User: The target is a MoaD/ThiS family protein from a Planctomycetaceae bacterium: MPELLNLSSAITLQSKGSNCFEVIMVSVFIPPVLRTLSGGVRHVEIDAATVRDVVESLETQFPGMKQRLCEGDMLRPGINVAIGSRICGRALHEPIPDESEVHFLPAVAGG
The starting antibody Fv is: VH: QVQLQESGPGLVKPSETLSLTCTVSGYSSKLKYSYNWIRQPFGKGLEWMGYIDDDGNTNFNPSLKNRVTISRDTSKNQFSLKLSSVTAADTAVYYCARSKGLFSLAYWGQGTTVTVSS VL: DIQMTQSPSSLSASVGDRVTITCRASQDIEDFLNWYQQKPGKAPKLLIYYTYLLQSGVPSRFSGSGSGTDYTFTISSLQPEDIATYFCQQYLQLPVTFGGGTKLEIK

Predicted starting complex, target first:
Amino acid sequence: MPELLNLSSAITLQSKGSNCFEVIMVSVFIPPVLRTLSGGVRHVEIDAATVRDVVESLETQFPGMKQRLCEGDMLRPGINVAIGSRICGRALHEPIPDESEVHFLPAVAGG
Amino acid sequence: QVQLQESGPGLVKPSETLSLTCTVSGYSSKLKYSYNWIRQPFGKGLEWMGYIDDDGNTNFNPSLKNRVTISRDTSKNQFSLKLSSVTAADTAVYYCARSKGLFSLAYWGQGTTVTVSS
Amino acid sequence: DIQMTQSPSSLSASVGDRVTITCRASQDIEDFLNWYQQKPGKAPKLLIYYTYLLQSGVPSRFSGSGSGTDYTFTISSLQPEDIATYFCQQYLQLPVTFGGGTKLEIK
């Protein structure tokens, strides 16, 4: 079964960095302070490989989100991103593994 | 799928060190997780003792942190708990658990009872 | 530490009843709340995470809601196999803390 596509779904398949026939979304959790921008939506599924991809997708879905999350080419001071169990810094190039849970946290949240 | 199993002695004498190991099988390591120890005295609530993550970072419950060490042996897919200077109050069922994300603990071992007695 | 106050501590209900359990946090926990089911002699089982999201394989009769400091767990139609103790758990900050539990029995 080398290059076999076993998936029978009509789902569009897209890989992050290796296999282009699998699309595995990441779950992105919107903190309460940003939910006026998302119209109350608490989480979304996003096709993303980096924190930048997440921010851009959130901005596309919910205009104004990028301004609230970012200052220049970084997350704003006081915002951390958590990817799985790991609390990451503010860098937008931070990679996100497939099937990750991504949270935007205030800097005092431990995680 | 992912399975966790606690192992270690069920009886520990007061003042000694309780030592348990959790073996993780069915592990697929694309994601980063927290590996946690939780205990439950019989008929009582759950107490989080601490965690170690895939990068070796740890955090321990402040009520226990001077007595708790959590470590990991990635070559064996194991993580371990040591609790020093035990007393009868440390008698409990001890669980290991892995997160699905931050600290939503989706995968648990079956638990092992540790009794602290003379 | 964030204290989790769970109520009631015990509850008795009939098959088919709607069951509601509440959890109050000592501070805003920003939806970082899980619900677990624990049957006698077994490990806890994650049912609901992030306040309302159903863990894979969990029946749809289980649900969660709430925000801020006040959170609710609901079983829409109680089944005999739902006899268990239920725990809430916050994960906004370390140490992770659990509610005291609610023992659910069938009348």
Where do they meet?

Advisor: Every structure and binding effect here is a model's prediction, not a laboratory measurement. Numbering is sequential along each chain; HC and LC mark heavy- and light-chain residues, and unprefixed residues are the target's.

The HC loops hydrogen-bond to Ser85 and form salt bridges with Arg86 and Glu101. The LC covers strand residues Phe29, His43, His103 and Leu105, and reaches Pro32, Arg35 and Arg42. Each variant is built on and compared with the incumbent, the best design so far.

User: What does LC Leu92→Val + LC Leu94→Tyr do?

Advisor: LC Leu92 grazes Ala109, while LC Leu94 has no lasting contact. The pair is predicted to bind worse. The valine only brushes Gly111, and the tyrosine skims Ile87, Gly110 and Gly111. Such light contacts do not explain the decline.

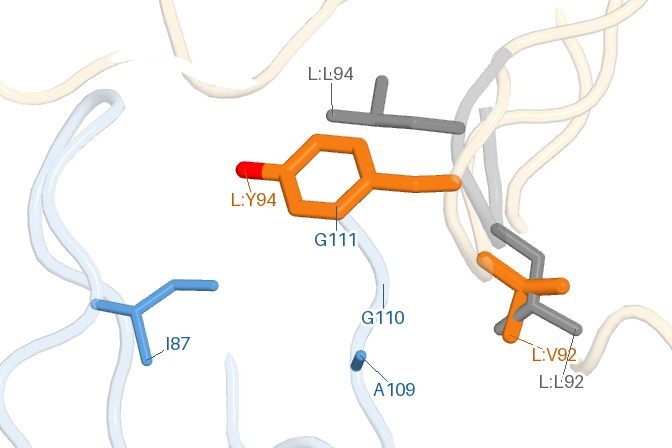
LC Leu92→Val + LC Leu94→Tyr near Ile87 and Ala109 to Gly111, with old side chains gray, new ones orange and target residues blue. These views use one predicted model apiece and draw its polar contacts as dashes; the discussion ignores those that don't recur across predictions.

User: And HC Ser34→Ile + LC Tyr50→Arg?

Advisor: HC Ser34 makes a backbone hydrogen bond to Ser85. LC Tyr50 lies against Phe29 and His103 and hydrogen-bonds to Arg35. The calculation strongly disfavors this variant, which has no reliable docking. Arginine might be repelled by Arg35, though either change could be responsible.

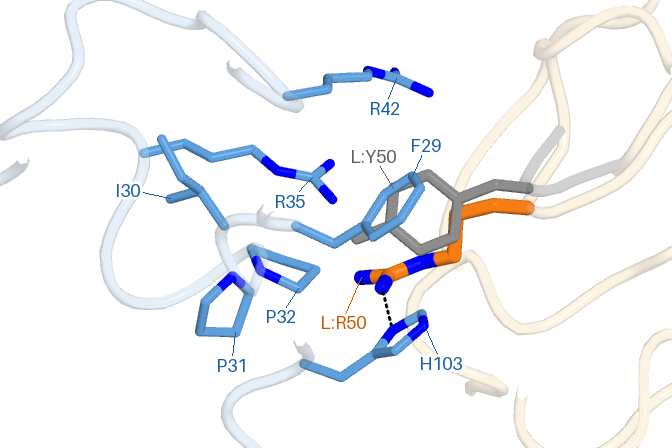
LC Tyr50→Arg with Phe29, Arg35, Arg42 and His103.

User: What about HC Ser34→Tyr + LC Asp31→Tyr + LC Tyr91→Phe?

Advisor: Besides the HC Ser34 bond to Ser85, this involves LC Asp31, which forms salt bridges with Arg35 and Arg42. LC Tyr91 has no stable contact. The predicted effect is strongly negative, and the binder's placement becomes uncertain. Removing the negative charge between two arginines is a plausible cause, as is crowding at HC 34.

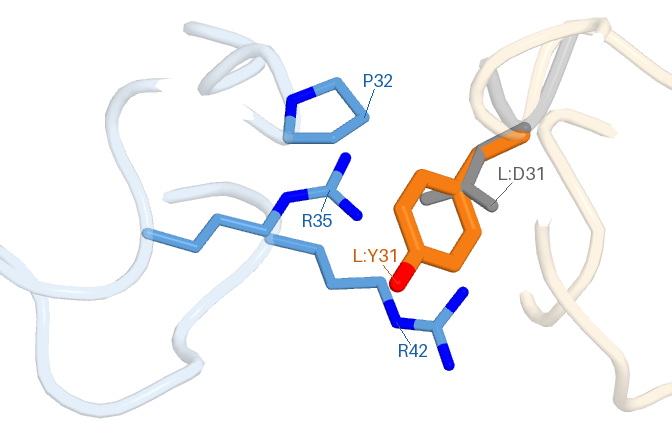
LC Asp31→Tyr, overlaid on the earlier design's pose, with Pro32, Arg35 and Arg42.

User: How does LC Phe32→Tyr + LC Gln93→Ile fare?

Advisor: LC Phe32 rests on His103 and Leu105; LC Gln93 has no regular partner. The pair is predicted to stabilize the complex and becomes the incumbent.

Tyrosine keeps the packing and adds a hydrogen bond to His103, while isoleucine makes no steady contact. Elsewhere, HC Lys32 no longer sits close to the like-charged Arg86, but the HC Lys100 salt bridge and LC Tyr50's packing on His103 disappear. The added hydroxyl may be what helps, though it is not tested alone.

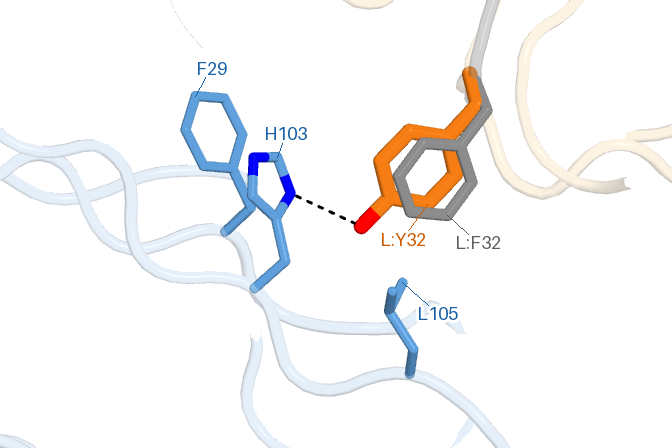
LC Phe32→Tyr with Phe29, His103 and Leu105.

User: What happens with LC Tyr49→Met + LC Tyr50→Thr?

Advisor: LC Tyr49 just reaches Glu101, and LC Tyr50 contacts Phe29 and Arg35. This is computed to be highly unfavorable, with no dependable binding arrangement. Threonine is probably too short to bridge Phe29 and Arg35, and losing the neighboring ring may contribute.

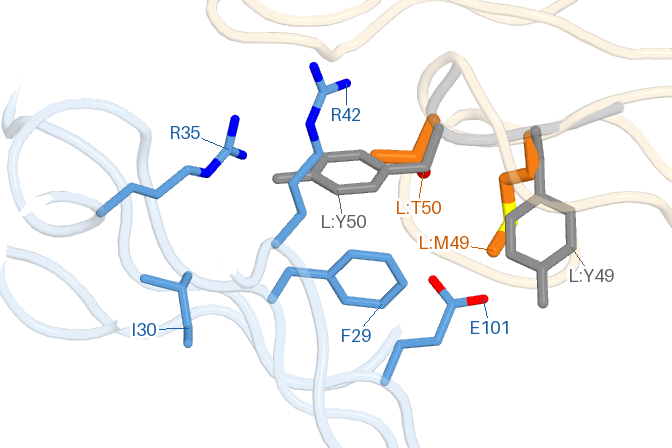
LC Tyr49→Met + LC Tyr50→Thr with Phe29, Arg35 and Glu101.

User: And HC Lys32→Ser + HC Leu102→Gln + LC Tyr50→Met?

Advisor: HC Lys32 pairs backbone to backbone with Ser85, HC Leu102 sits against Ser85 and His103, and LC Tyr50 spans Phe29 and Arg35. The variant is predicted to bind far worse.

Serine hydrogen-bonds to Ser85, and glutamine touches Gly84 and bonds to His103. Methionine covers Phe29 and His103 but makes no bond to Arg35. That loss may matter, although the three effects cannot be separated.

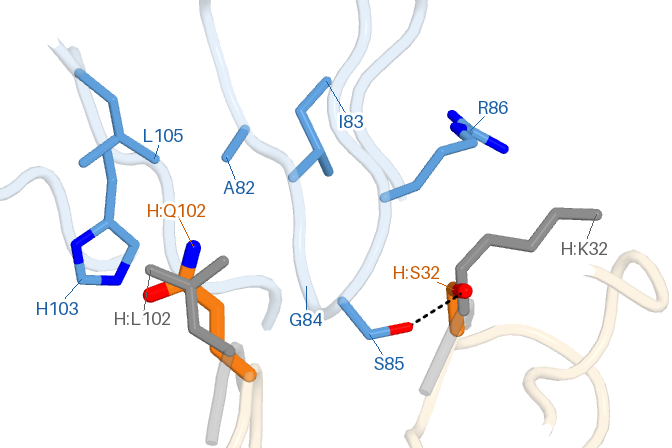
HC Lys32→Ser + HC Leu102→Gln with Gly84, Ser85, Arg86 and His103.

User: What about HC Leu31→Phe + HC Leu102→Ile + LC Glu30→Leu?

Advisor: HC Leu31 leans on Pro97 and Ser100, HC Leu102 on Ser85 and His103, and LC Glu30 on Pro32. Together the changes are predicted to destabilize the complex.

Phenylalanine shifts to Asp98 and Glu99, isoleucine retains only His103, and the new leucine spans Pro32 and Pro106. A greasy ring against acidic residues may fit poorly, or the branched isoleucine may sit awkwardly.

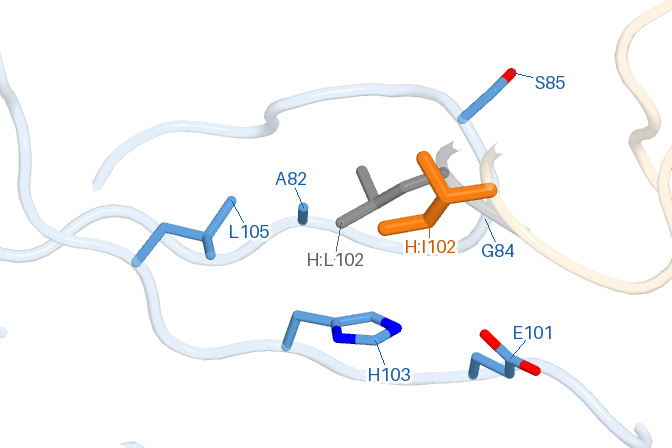
HC Leu102→Ile with Ala82, Ser85, His103 and Leu105.

User: Does LC Tyr52→Gln alter anything?

Advisor: LC Tyr52 lies along Arg42. Predicted binding is about the same, so the incumbent stays. Glutamine lies along Arg42 too, suggesting that this contact does not require a ring.

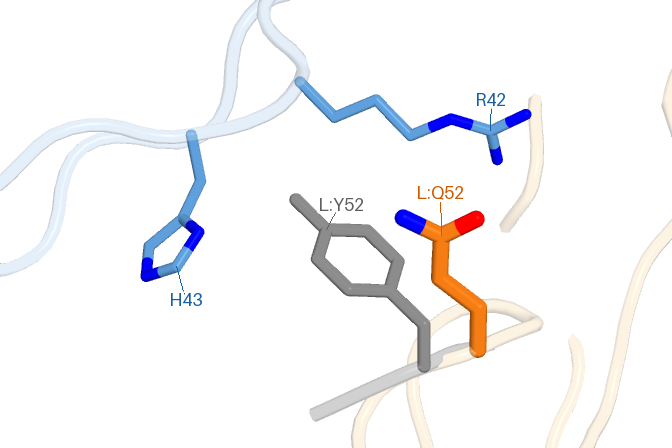
LC Tyr52→Gln with Arg42 and His43.

User: What does HC Lys32→His do?

Advisor: The lysine holds Ser85 through its backbone. The change is favored by the calculation and gives a new incumbent.

Histidine keeps that bond, packs against Arg86 and hydrogen-bonds to its backbone. HC Ser99 gains a bond to Ser85, and HC Leu102 trades packing on Ser85 for backbone bonds to Gly84 and Ser85, while HC Tyr33 loses its bond. A mostly neutral ring probably suits an arginine neighbor better than a positive lysine does.

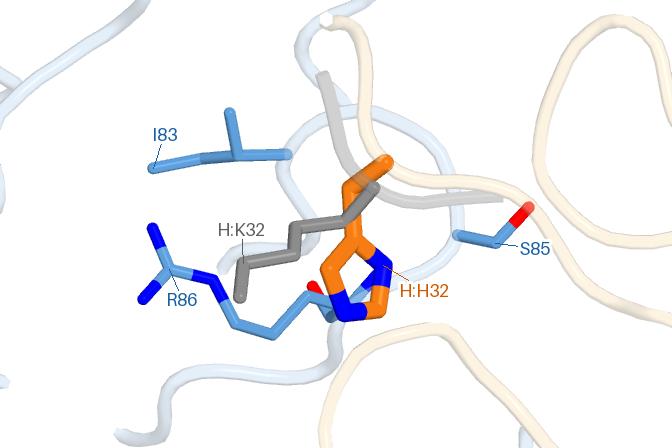
HC Lys32→His with Ile83, Ser85 and Arg86.

User: And LC Asp31→Asn + LC Tyr50→Ile?

Advisor: LC Asp31 pairs with Arg35 and Arg42, while LC Tyr50 touches Phe29 and bonds to Arg35. The predicted effect is negative. Asparagine manages only a hydrogen bond to Arg35, and isoleucine keeps only Phe29. Both changes give up polar contacts with the arginines, which likely explains the cost.

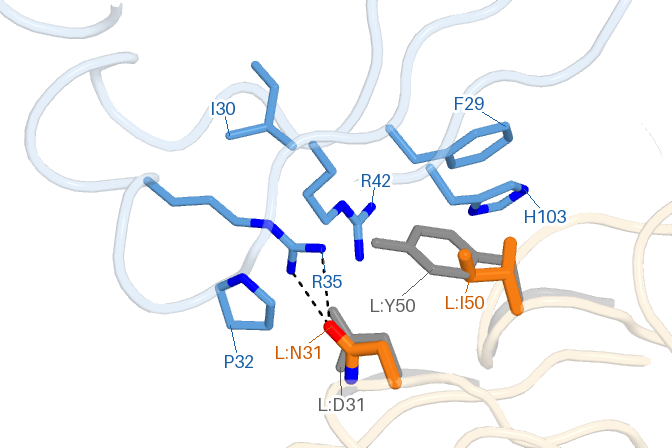
LC Asp31→Asn + LC Tyr50→Ile with Phe29, Arg35 and Arg42.

User: How about HC Leu31→Val + LC Glu30→Leu + LC Val96→Phe?

Advisor: HC Leu31 now rests on Glu99 and Ser100, and LC Glu30 on Pro32 and Pro106. LC Val96 has no persistent contact. The combination is computed to be favorable and takes over as incumbent.

Valine only skims Pro97 through Ser100, leucine covers both prolines, and phenylalanine makes no steady target contact. HC His32 gains packing on Ile83 and Pro97, and HC Leu102 exchanges its Gly84 bond for one to Glu101. The smaller valine may let the histidine settle in, and leucine suits nonpolar prolines. Still, LC Glu30→Leu also appears in a disfavored variant, and no single change can take the credit.

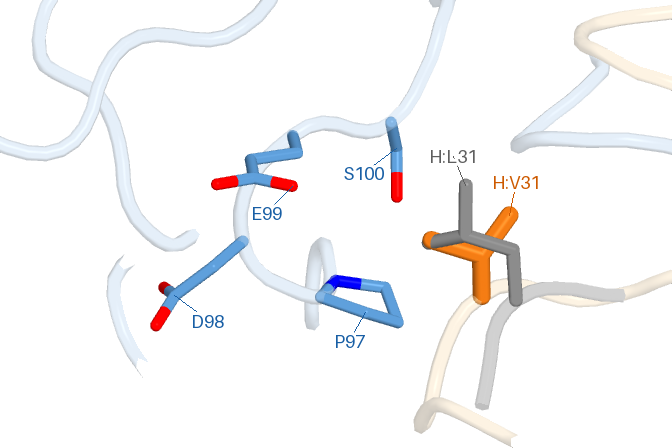
HC Leu31→Val with Pro97, Asp98, Glu99 and Ser100.

User: What happens with HC His32→Tyr?

Advisor: The histidine nestles against Ile83, Arg86 and Pro97, with its backbone bonded to Ser85. The calculation is essentially indifferent, and histidine stays. Tyrosine preserves those contacts and adds a hydrogen bond to Arg86, while HC Val31 settles on Ser100. Either ring seems to serve.

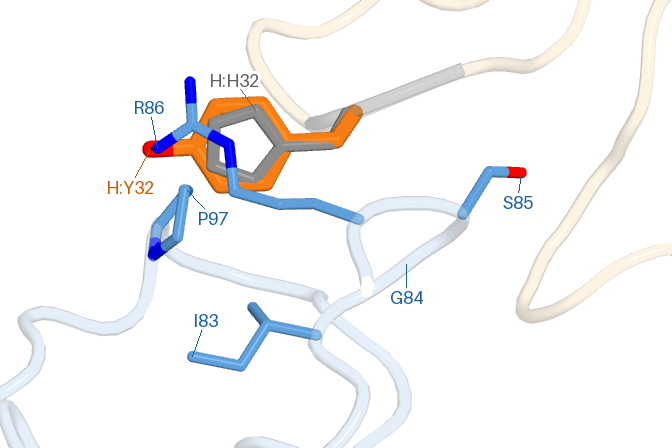
HC His32→Tyr with Ile83, Ser85, Arg86 and Pro97.

User: And LC Tyr32→Trp?

Advisor: The tyrosine bonds to His103 and covers both it and Leu105. Tryptophan is predicted to bind worse.

It keeps these contacts and adds Pro106. However, HC His32 leaves Ile83 and Pro97, and HC Leu102 leaves Leu105. The bulkier ring may shift the heavy chain, at a cost that its new contacts, including an HC Lys100 salt bridge to Glu101, do not repay.

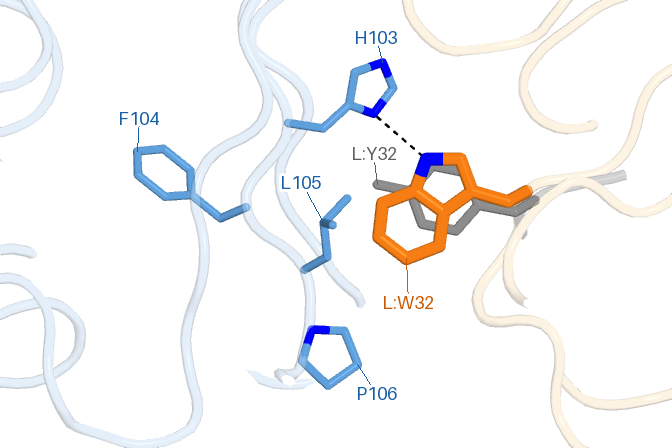
LC Tyr32→Trp with His103, Leu105 and Pro106.

User: What about HC Leu102→His?

Advisor: The leucine makes backbone hydrogen bonds to Ser85 and Glu101 and packs against His103 and Leu105. The predicted effect is neutral, so leucine remains.

Histidine keeps only His103 and bonds to the Gly84 backbone. HC Ser34 gains a bond to Ser85 and HC Lys100 pairs with Glu101, while HC Phe103 loses Ile87. Polar gains appear to offset lost packing.

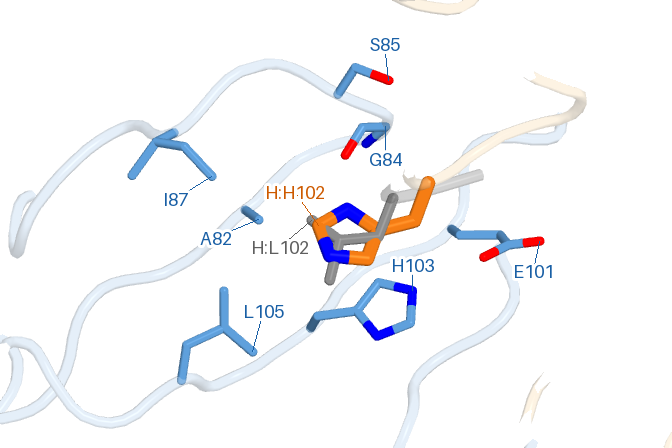
HC Leu102→His with Gly84, Ser85, His103 and Leu105.

User: How does HC Ser99→Tyr + LC Thr51→Tyr + LC Leu53→Ser fare?

Advisor: HC Ser99 hydrogen-bonds to Ser85, LC Thr51 brushes Arg42, and LC Leu53 covers Phe29 and His43. The variant is predicted to destabilize the complex severely, leaving no trustworthy docking. The tyrosines may crowd spaces suited to small residues, while serine could leave Phe29 partly uncovered.

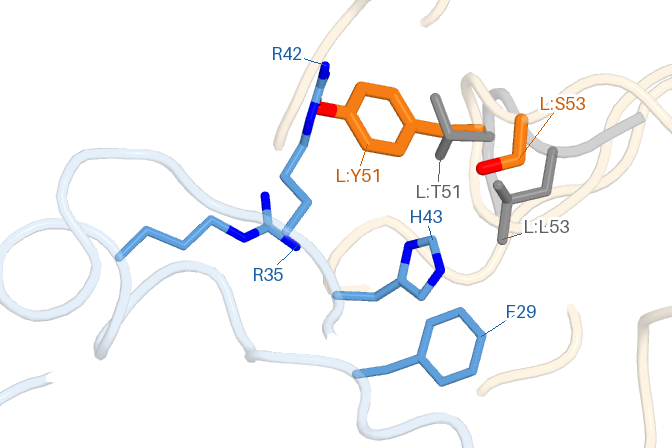
LC Thr51→Tyr + LC Leu53→Ser with Phe29, Arg42 and His43.

User: And HC Asn59→Tyr?

Advisor: The asparagine has no consistent target contact. Computed binding is essentially unchanged, and the incumbent stands. Tyrosine finds no partner either, so this position probably lies outside the working interface.

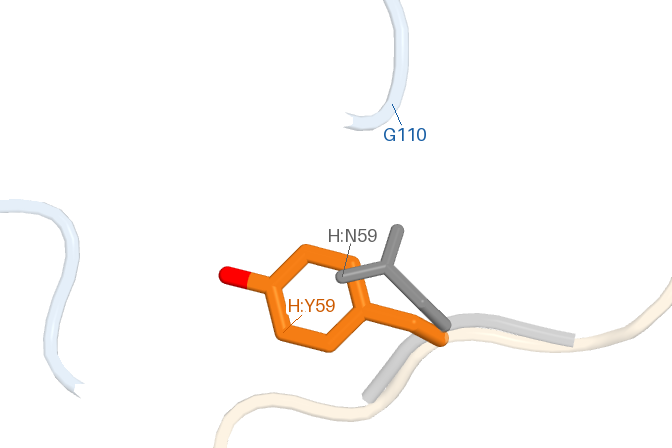
HC Asn59→Tyr with Gly110.

User: Which design comes out best?

Advisor: It carries HC Leu31→Val + HC Lys32→His + LC Glu30→Leu + LC Phe32→Tyr + LC Gln93→Ile + LC Val96→Phe. It is predicted to bind far better than the start, with a confidently modelled interface.

Its sequence is: VH: QVQLQESGPGLVKPSETLSLTCTVSGYSSKVHYSYNWIRQPFGKGLEWMGYIDDDGNTNFNPSLKNRVTISRDTSKNQFSLKLSSVTAADTAVYYCARSKGLFSLAYWGQGTTVTVSS VL: DIQMTQSPSSLSASVGDRVTITCRASQDILDYLNWYQQKPGKAPKLLIYYTYLLQSGVPSRFSGSGSGTDYTFTISSLQPEDIATYFCQQYLILPFTFGGGTKLEIK

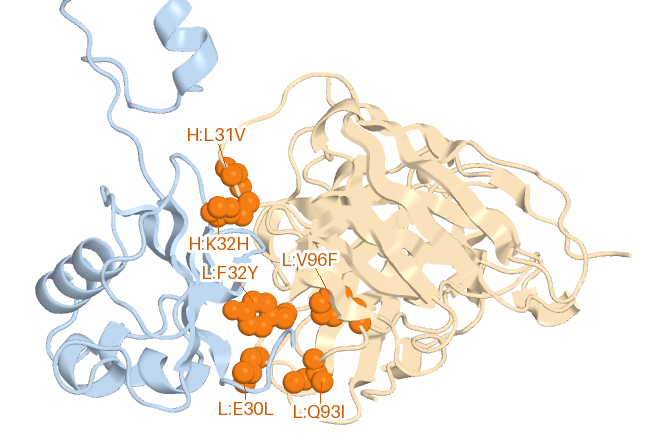
The whole final complex, with the target pale blue, the binder pale orange and side chains that differ from the start as orange spheres.

User: What does this target want from a binder?

Advisor: On the heavy chain, the predictions favor histidine or tyrosine at HC 32, against Ile83, Arg86 and Pro97. Serines at HC 34 and HC 99 bond to Ser85, HC Asp55 pairs with Arg86, and HC 102 accepts leucine or histidine against His103.

On the light chain, they favor tyrosine at LC 32 over His103 and Leu105, aspartate at LC 31 between Arg35 and Arg42, and tyrosine at LC 50 linking Phe29 to Arg35. Leucines at LC 30 and LC 53 cover the prolines and Phe29, respectively. LC 52 and HC 59 tolerate the substitutions tried.

The clearest things to avoid are lysine at HC 32 and tryptophan at LC 32. Replacing LC Tyr50 or LC Asp31, or enlarging either HC serine, also looks unfavorable, though that evidence comes entirely from variants with several changes.